The target is an acyl carrier protein from Acidimicrobiales, possibly a single domain of it: MSDDTFAWVRAQLAGVLGLPEDDIARGSRLADDLDADSIDLIEVVNKAEVAFGIEIPEDDLYDIESVDEFVQLVDARRTDA

The starting nanobody, numbered sequentially along its chain, is: QVQLQESGGGLVQAGGSLRLSCAASGSSSRVIEMGWYRQAPGKQRELLASIDLFMRKKYADSVKDRFTISRDNAKNTVYLQINSLKPEDTAVYYCNSLRFSPAQGYEEYWGQGTQVTVSS

Co-folded model of the target and the binder:
């Protein structure tokens, strides 16, 4: 679990959600804590795919609840690329 | 293009139950939300239930205690369990999906519908 990936994801979530980066922790729940909706998550997914040249399978997104779970998913795809 | 196919409709006695299925296929887009609507003759299409990417569910008040939406992530299939059916539930039931792709943006897709007929 790369600190680099977390820092990047936190910055994107902050921009998409209009939140300070300091309000976003690995344990934050995307919907319940940060008030993200499905559109917000898909926007960050698309940004990650472009920024890192990866593909994130749709099936992997359905179980994502927390920031850390999403970071792990992005890390896994970056390692496979 | 996304294709949605409903199944599970039919003729059922009042008080009975059906399980409707909606399978999605052929897509380069990502699901945002899937849902079920119905339309009776001469009436407007009404939303019954939806489920989003976070598995959060919403229901119309008229069906909240009788209908249940669920999703099978591995098969991209959404279900609607419809219990305690009444003659006024007679309608064509439609599956709907809101999707996003970079090339197309946000798009809404509909299935062709499955008839549910509830006899008294």

However plausible they look, the structures and binding effects here are computed predictions, not measurements.

The binder's F54, in CDR2, rests against target residues L30, A31, D37, S38 and L41. Is predicted binding tighter or looser after F54->P? Looser. The candidate cannot be placed reliably on the target. Proline probably fills too little of the space the aromatic ring occupies, and it also constrains the loop's backbone.

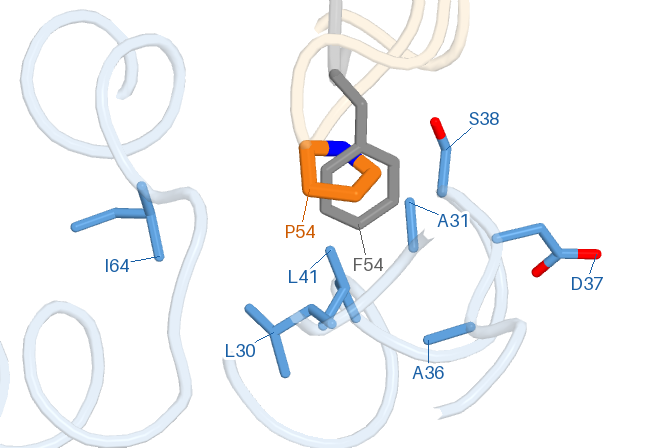
F54->P is shown with the old side chain in gray, the new one in orange and target residues, including L30, A31 and L41, in blue. Each close-up shows one of several predicted models, with close polar atoms joined by dashes; the text follows the consensus of the predictions, so the two can differ.

In CDR1, R30 touches the target's I42, forms a salt bridge with E49 and hydrogen-bonds to the I56 backbone. Would adopting R30->F improve predicted binding? No, it is a lateral change. Phenylalanine gives up the polar bonds and lies against target I42, V45, E58 and L61, while binder L53 also reaches L61. The added packing may offset the lost bonds. The starting design stays.

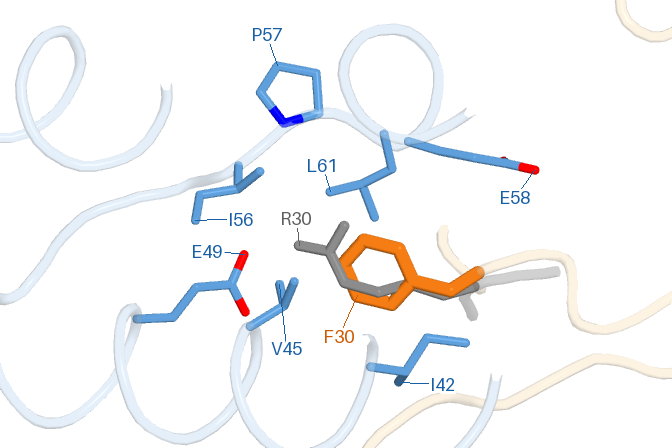
R30->F is shown with target I42, V45, E49, E58 and L61.

In CDR3, F100 leans on the target's I42 and N46, while P102 has no lasting contact. Is a candidate with F100->M and P102->K predicted to hold on more tightly? Seemingly yes, and it becomes the best design so far. M100 keeps the contact with I42, and K102 forms a salt bridge with target E49. Binder R30 and R56 also pair with target E58 and D32, respectively. Positive charge plausibly suits this acidic surface, though neither substitution can be credited alone.

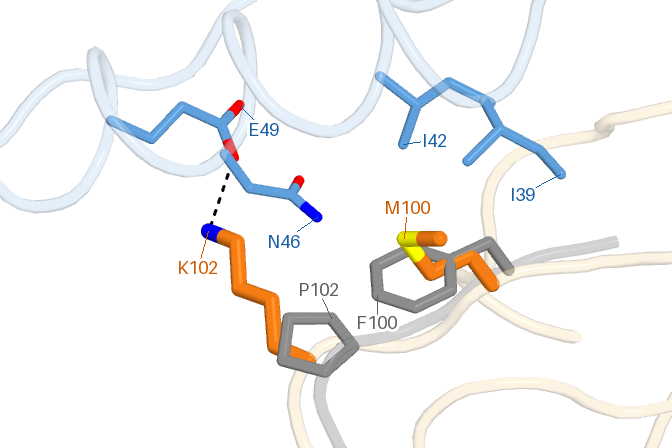
F100->M and P102->K are shown with target I39, I42, N46 and E49.

Binder F54 now touches target A36 as well as L30, A31, D37, S38 and L41. Does F54->S make modelled binding tighter or looser? Much looser. No dependable binding arrangement emerges. A small, polar serine likely leaves the hydrophobic surface of L30, A31 and L41 uncovered.

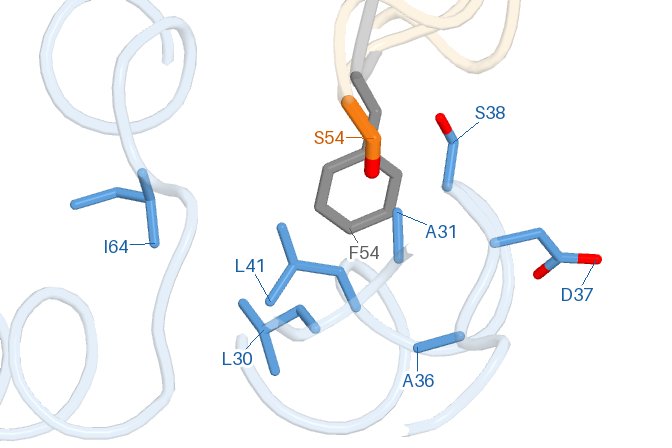
F54->S is shown with target L30, A31, D37, S38 and L41.

Binder R30 currently lies against target I42, V45 and L61, pairs with E49 and E58, and bonds to the I56 backbone. Would replacing the best design so far with the R30->H candidate help predicted binding? Yes, it is an improvement, and H30 is kept. Histidine sits against I42, V45 and E49 and hydrogen-bonds to E49, while binder V31 gains contact with target Y62. A compact ring that both packs and bonds may suit this partly hydrophobic, partly acidic spot better than flexible arginine or nonpolar phenylalanine.

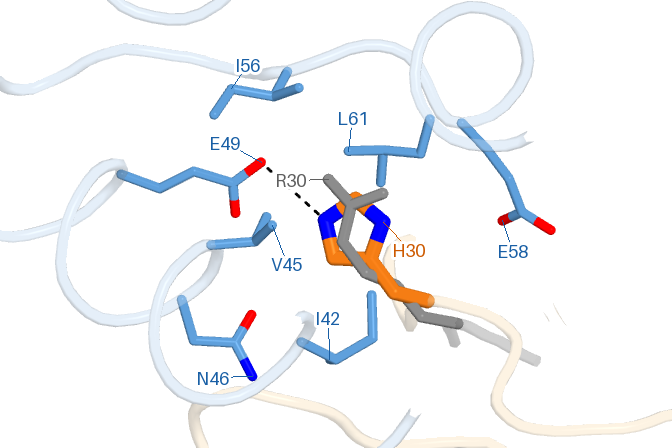
R30->H is shown with target I42, V45, E49 and E58.

CDR1's I32 bonds through its backbone to target S38 and nestles against S38, I39 and I42, while F54 covers the patch around target L30 and L41. With I32->V and F54->L, is the binder expected to grip more firmly? Seemingly not; its grip loosens greatly. V32 retains only the backbone bond, and L54 reaches only D37 and L41. Shrinking both side chains probably costs more packing than a new hydrogen bond from binder D52 to S38 can repay.

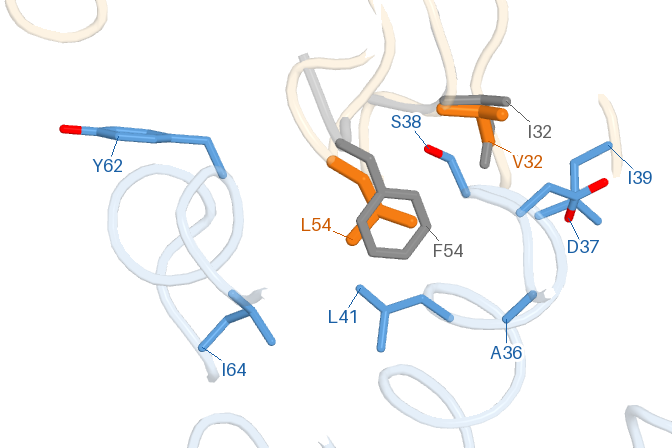
I32->V and F54->L are shown with target D37, S38, I39 and L41.

S101, in CDR3, only grazes the target's N46. Is computed binding tighter or looser after S101->D? Looser. Aspartate finds no stable partner, and its neighbours M100 and K102 lose contact with target E43 and N46, respectively, although binder Y106 gains a hydrogen bond to E43. A negative charge facing an acidic helix may push the loop out of position.

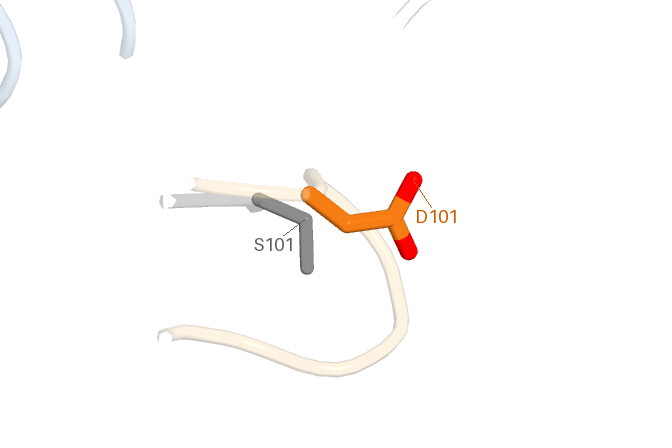
S101->D is shown, with no target residue near enough to draw.

A103, also in CDR3, makes no sustained contact with the target. Would switching to the A103->E candidate improve predicted binding? No, it is a sideways move, and alanine stays. Glutamate is equally out of contact, so its charge probably sits in solvent, where it matters little.

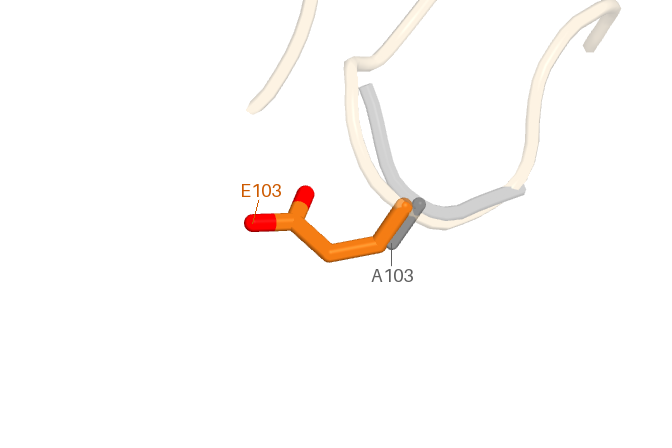
A103->E is shown, with no target residue within drawing range.

CDR2's D52 just brushes target S38. Does the D52->G candidate hold the target more tightly in the model? Seemingly not; its grip stays similar, and D52 remains. Glycine brushes S38 too. Binder S101 and Q104 gain hydrogen bonds to target N46 and E43, while V31 and I32 lose some packing. These shifts may cancel, and the aspartate itself appears to contribute little.

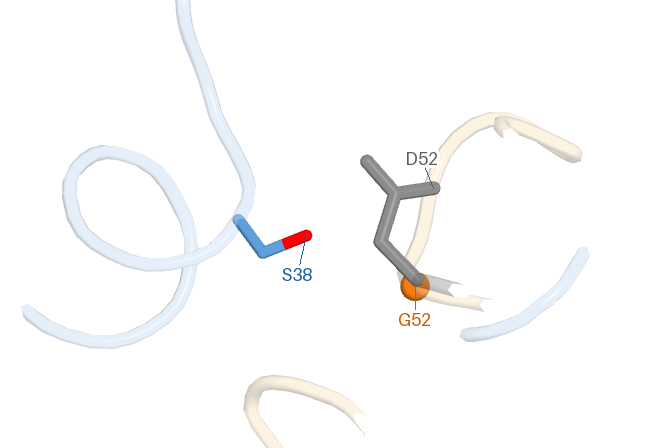
D52->G is shown beside target S38.

CDR2's R56 skims target A31, A36, D37 and S38, and CDR3's S101 skims N46. Do R56->Y and S101->R together tighten or loosen predicted binding? They loosen it sharply. The candidate has no trustworthy placement, so there are no contacts to explain the result. Losing a positive charge near target D37 could matter, as could crowding at 101, but the effects cannot be separated.

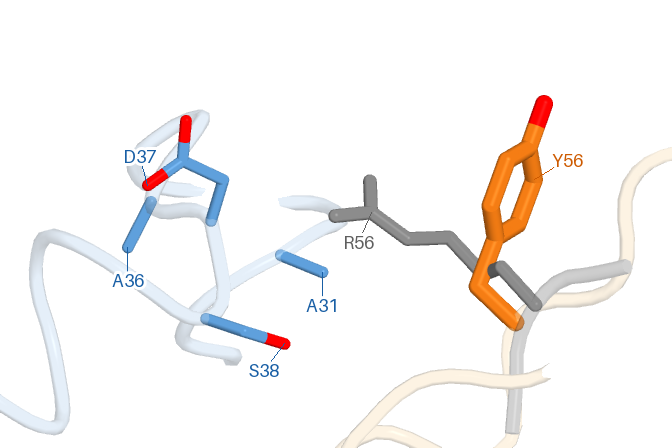
R56->Y is shown with target A31, A36, D37 and S38.

Binder I32 sits against target S38, I39 and I42, while K102 lies along N46, E49 and V50 and pairs with E49. Would a candidate with I32->E and K102->R be a predicted advance on the best design so far? No, it is a large setback, with no convincing bound structure. Arginine preserves the charge at 102, so the likelier culprit is glutamate pressed against the target's isoleucines, though that is an inference.

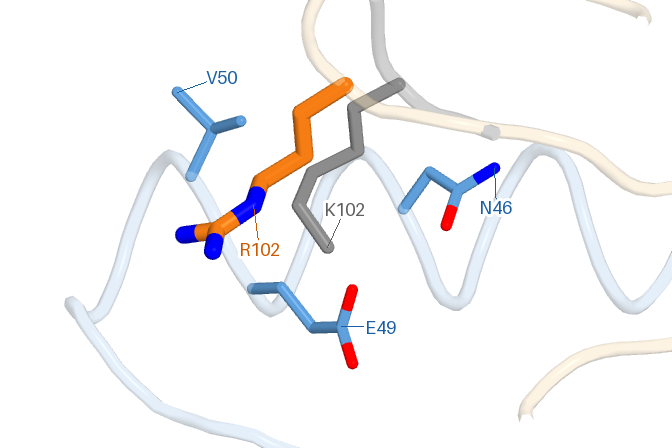
K102->R is shown with target N46, E49 and V50.

Binder F54 still spans target L30, A31, D37, S38 and L41. Is the F54->V candidate predicted to cling more tightly? Seemingly not; its grip is far weaker, and it settles into no reliable position. Valine is hydrophobic but short, which suggests that this site needs reach and shape as well as a nonpolar surface.

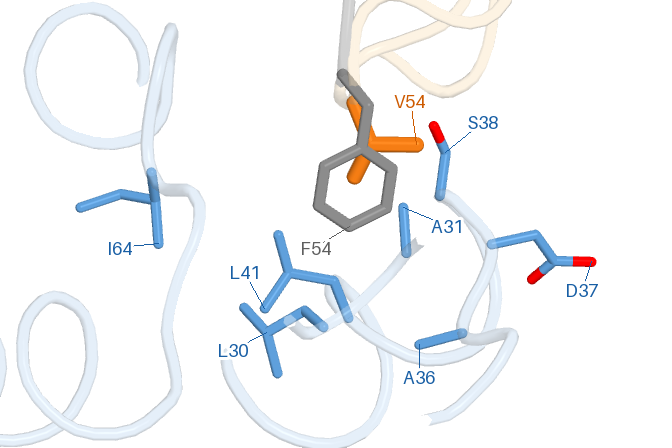
F54->V is shown with target L30, A31, L41 and I64.

With binder F54 on that same patch and K102 paired with target E49, is modelled binding tighter or looser after F54->W and K102->L? Far looser. W54 keeps most of the old contacts and bonds to the target's I64 backbone, but binder I32 loses its hold on S38. L102 touches target N46 and V50 and cannot form the salt bridge. The larger ring may displace the binder, the missing charge may hurt, or both.

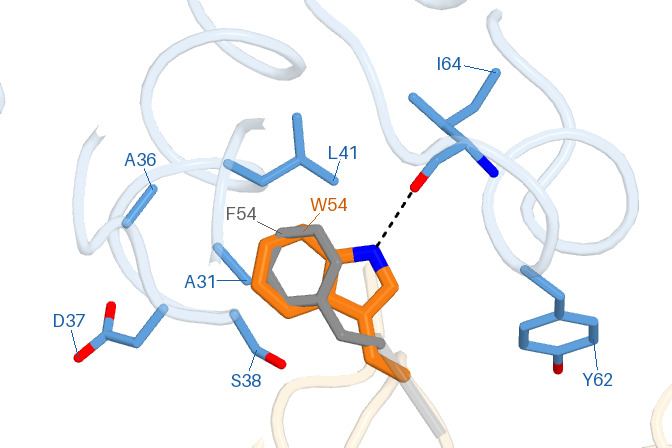
F54->W is shown with target A31, D37, S38, L41 and I64.

Binder I32 contributes a backbone bond to target S38 and side-chain contact with S38, I39 and I42. Would taking up I32->T improve predicted binding? No, the two are about level, and isoleucine stays. Threonine preserves all these contacts. Its branched shape may be enough here, and because valine is similar in size, this result points toward F54->L as the larger problem in the earlier pairing with I32->V.

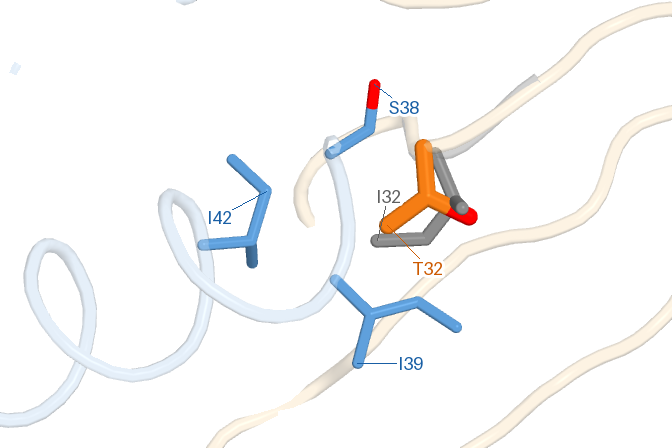
I32->T is shown with target S38, I39 and I42.

Binder H30 touches target I42 and V45 and bonds to E49, while CDR3's Y106 rests on I39. Is a candidate with H30->R and Y106->L expected to hold on more tightly? Seemingly not; its grip loosens. R30 regains its bonds to E49 and the I56 backbone, and L106 still touches I39, but binder M100 and K102 lose contact with target E43 and V50. The result fits the earlier preference for histidine, leaving leucine's share uncertain.

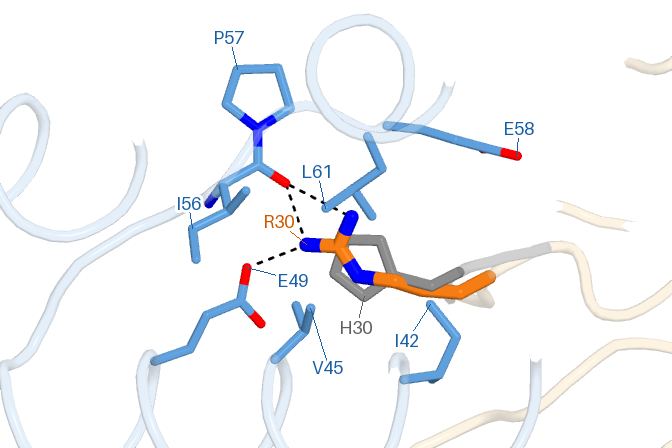
H30->R is shown with target I42, V45, E49, I56 and L61.

Neither G105 nor E108 in CDR3 stays in touch with the target. Is predicted binding tighter or looser after G105->I and E108->D? Tighter, and both are carried forward. The new residues also stay clear of the target, but binder S101 now bonds through its backbone to target N46, and Q104 bonds to the E43 backbone, while K102 loses some packing. The pair may favor a better loop shape. Similar bonds appear with D52->G without a gain, however, so they do not fully explain the result.

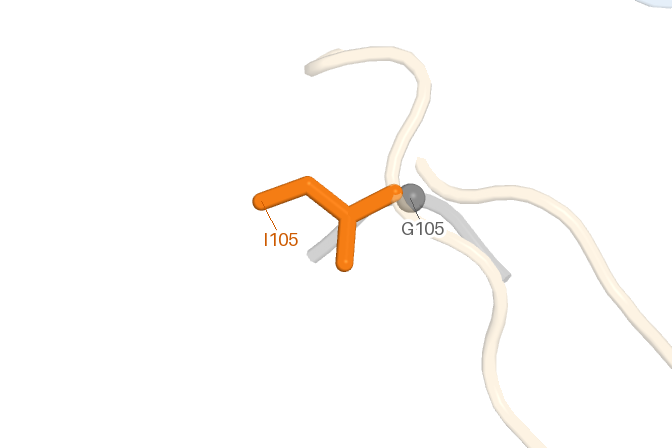
G105->I is shown, with no target residue close enough to appear.

Binder H30 now touches target I42, V45, E49 and L61 and bonds to E49, while F54 keeps its patch around L30 and L41. Would moving to H30->F and F54->L improve computed binding? No, it is a setback. F30 packs against target I42, V45, E58 and L61 without the E49 bond. L54 no longer reaches target L30 or S38, and binder I32 loses packing too. Both substitutions plausibly contribute.

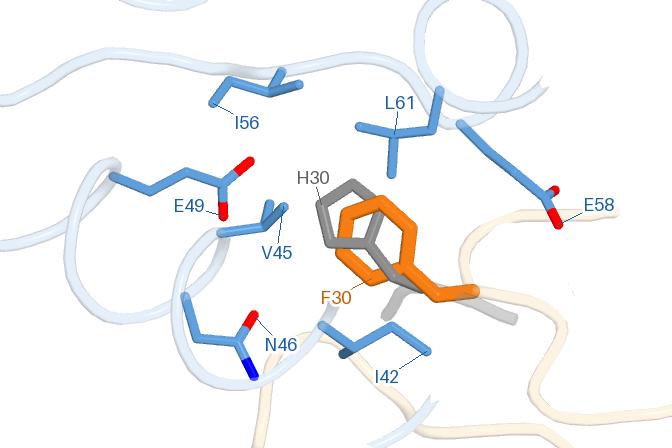
H30->F is shown with target I42, V45, E49, E58 and L61.

M55, beside F54 in CDR2, has no persistent target contact. Is the M55->G candidate predicted to grip more tightly? Seemingly yes, and it becomes the best design so far. Glycine only grazes target D63, but binder L53 gains a backbone-to-backbone hydrogen bond with D63 and contact with L61, while losing its packing on S38. Binder H30 also bonds to target E58. Glycine's backbone freedom probably lets CDR2 settle closer to the target's loop.

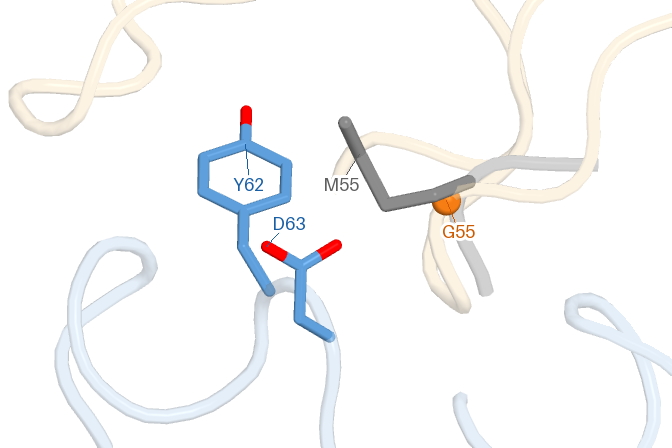
M55->G is shown with target Y62 and D63.

That candidate is the best overall, with far better predicted binding than the start and a confidently modelled interface. It carries R30->H, M55->G, F100->M, P102->K, G105->I and E108->D: QVQLQESGGGLVQAGGSLRLSCAASGSSSHVIEMGWYRQAPGKQRELLASIDLFGRKKYADSVKDRFTISRDNAKNTVYLQINSLKPEDTAVYYCNSLRMSKAQIYEDYWGQGTQVTVSS

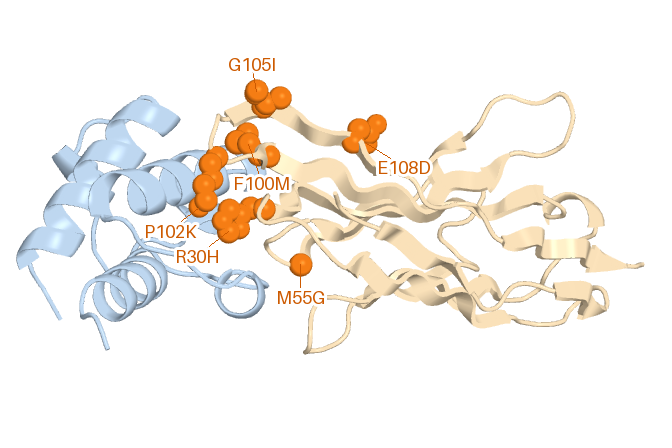
The final complex is shown with the target in pale blue, the binder in pale orange and the side chains that differ from the start as orange spheres.

Above all, the predictions favor phenylalanine at binder position 54, against target L30, A31, L41 and I64. Every candidate that replaces it fares worse, although leucine and tryptophan appear only alongside other substitutions. Binder L53 extends the hydrophobic contact to target L41, I42, L61 and Y62, with glycine favored at 55. Framework R71 meets the target's Y62 and D63.

In CDR1, the predictions favor histidine at 30, packing on target I42 and V45 while bonding to E49 and E58. Binder V31 and I32 supply backbone bonds to target E58 and S38, and position 32 accepts isoleucine or threonine.

In CDR3, the favored arrangement puts M100 on target I42, a positive K102 at E49 and Y106 on I39, with S101 and Q104 bonding to N46. I105 and D108 appear to help indirectly, as a pair, while positions 52 and 103 tolerate the substitutions tried.

The predictions argue against smaller side chains at 54, against aspartate at 101 and, less certainly, against glutamate at 32 or losing the positive charge at 56 or 102.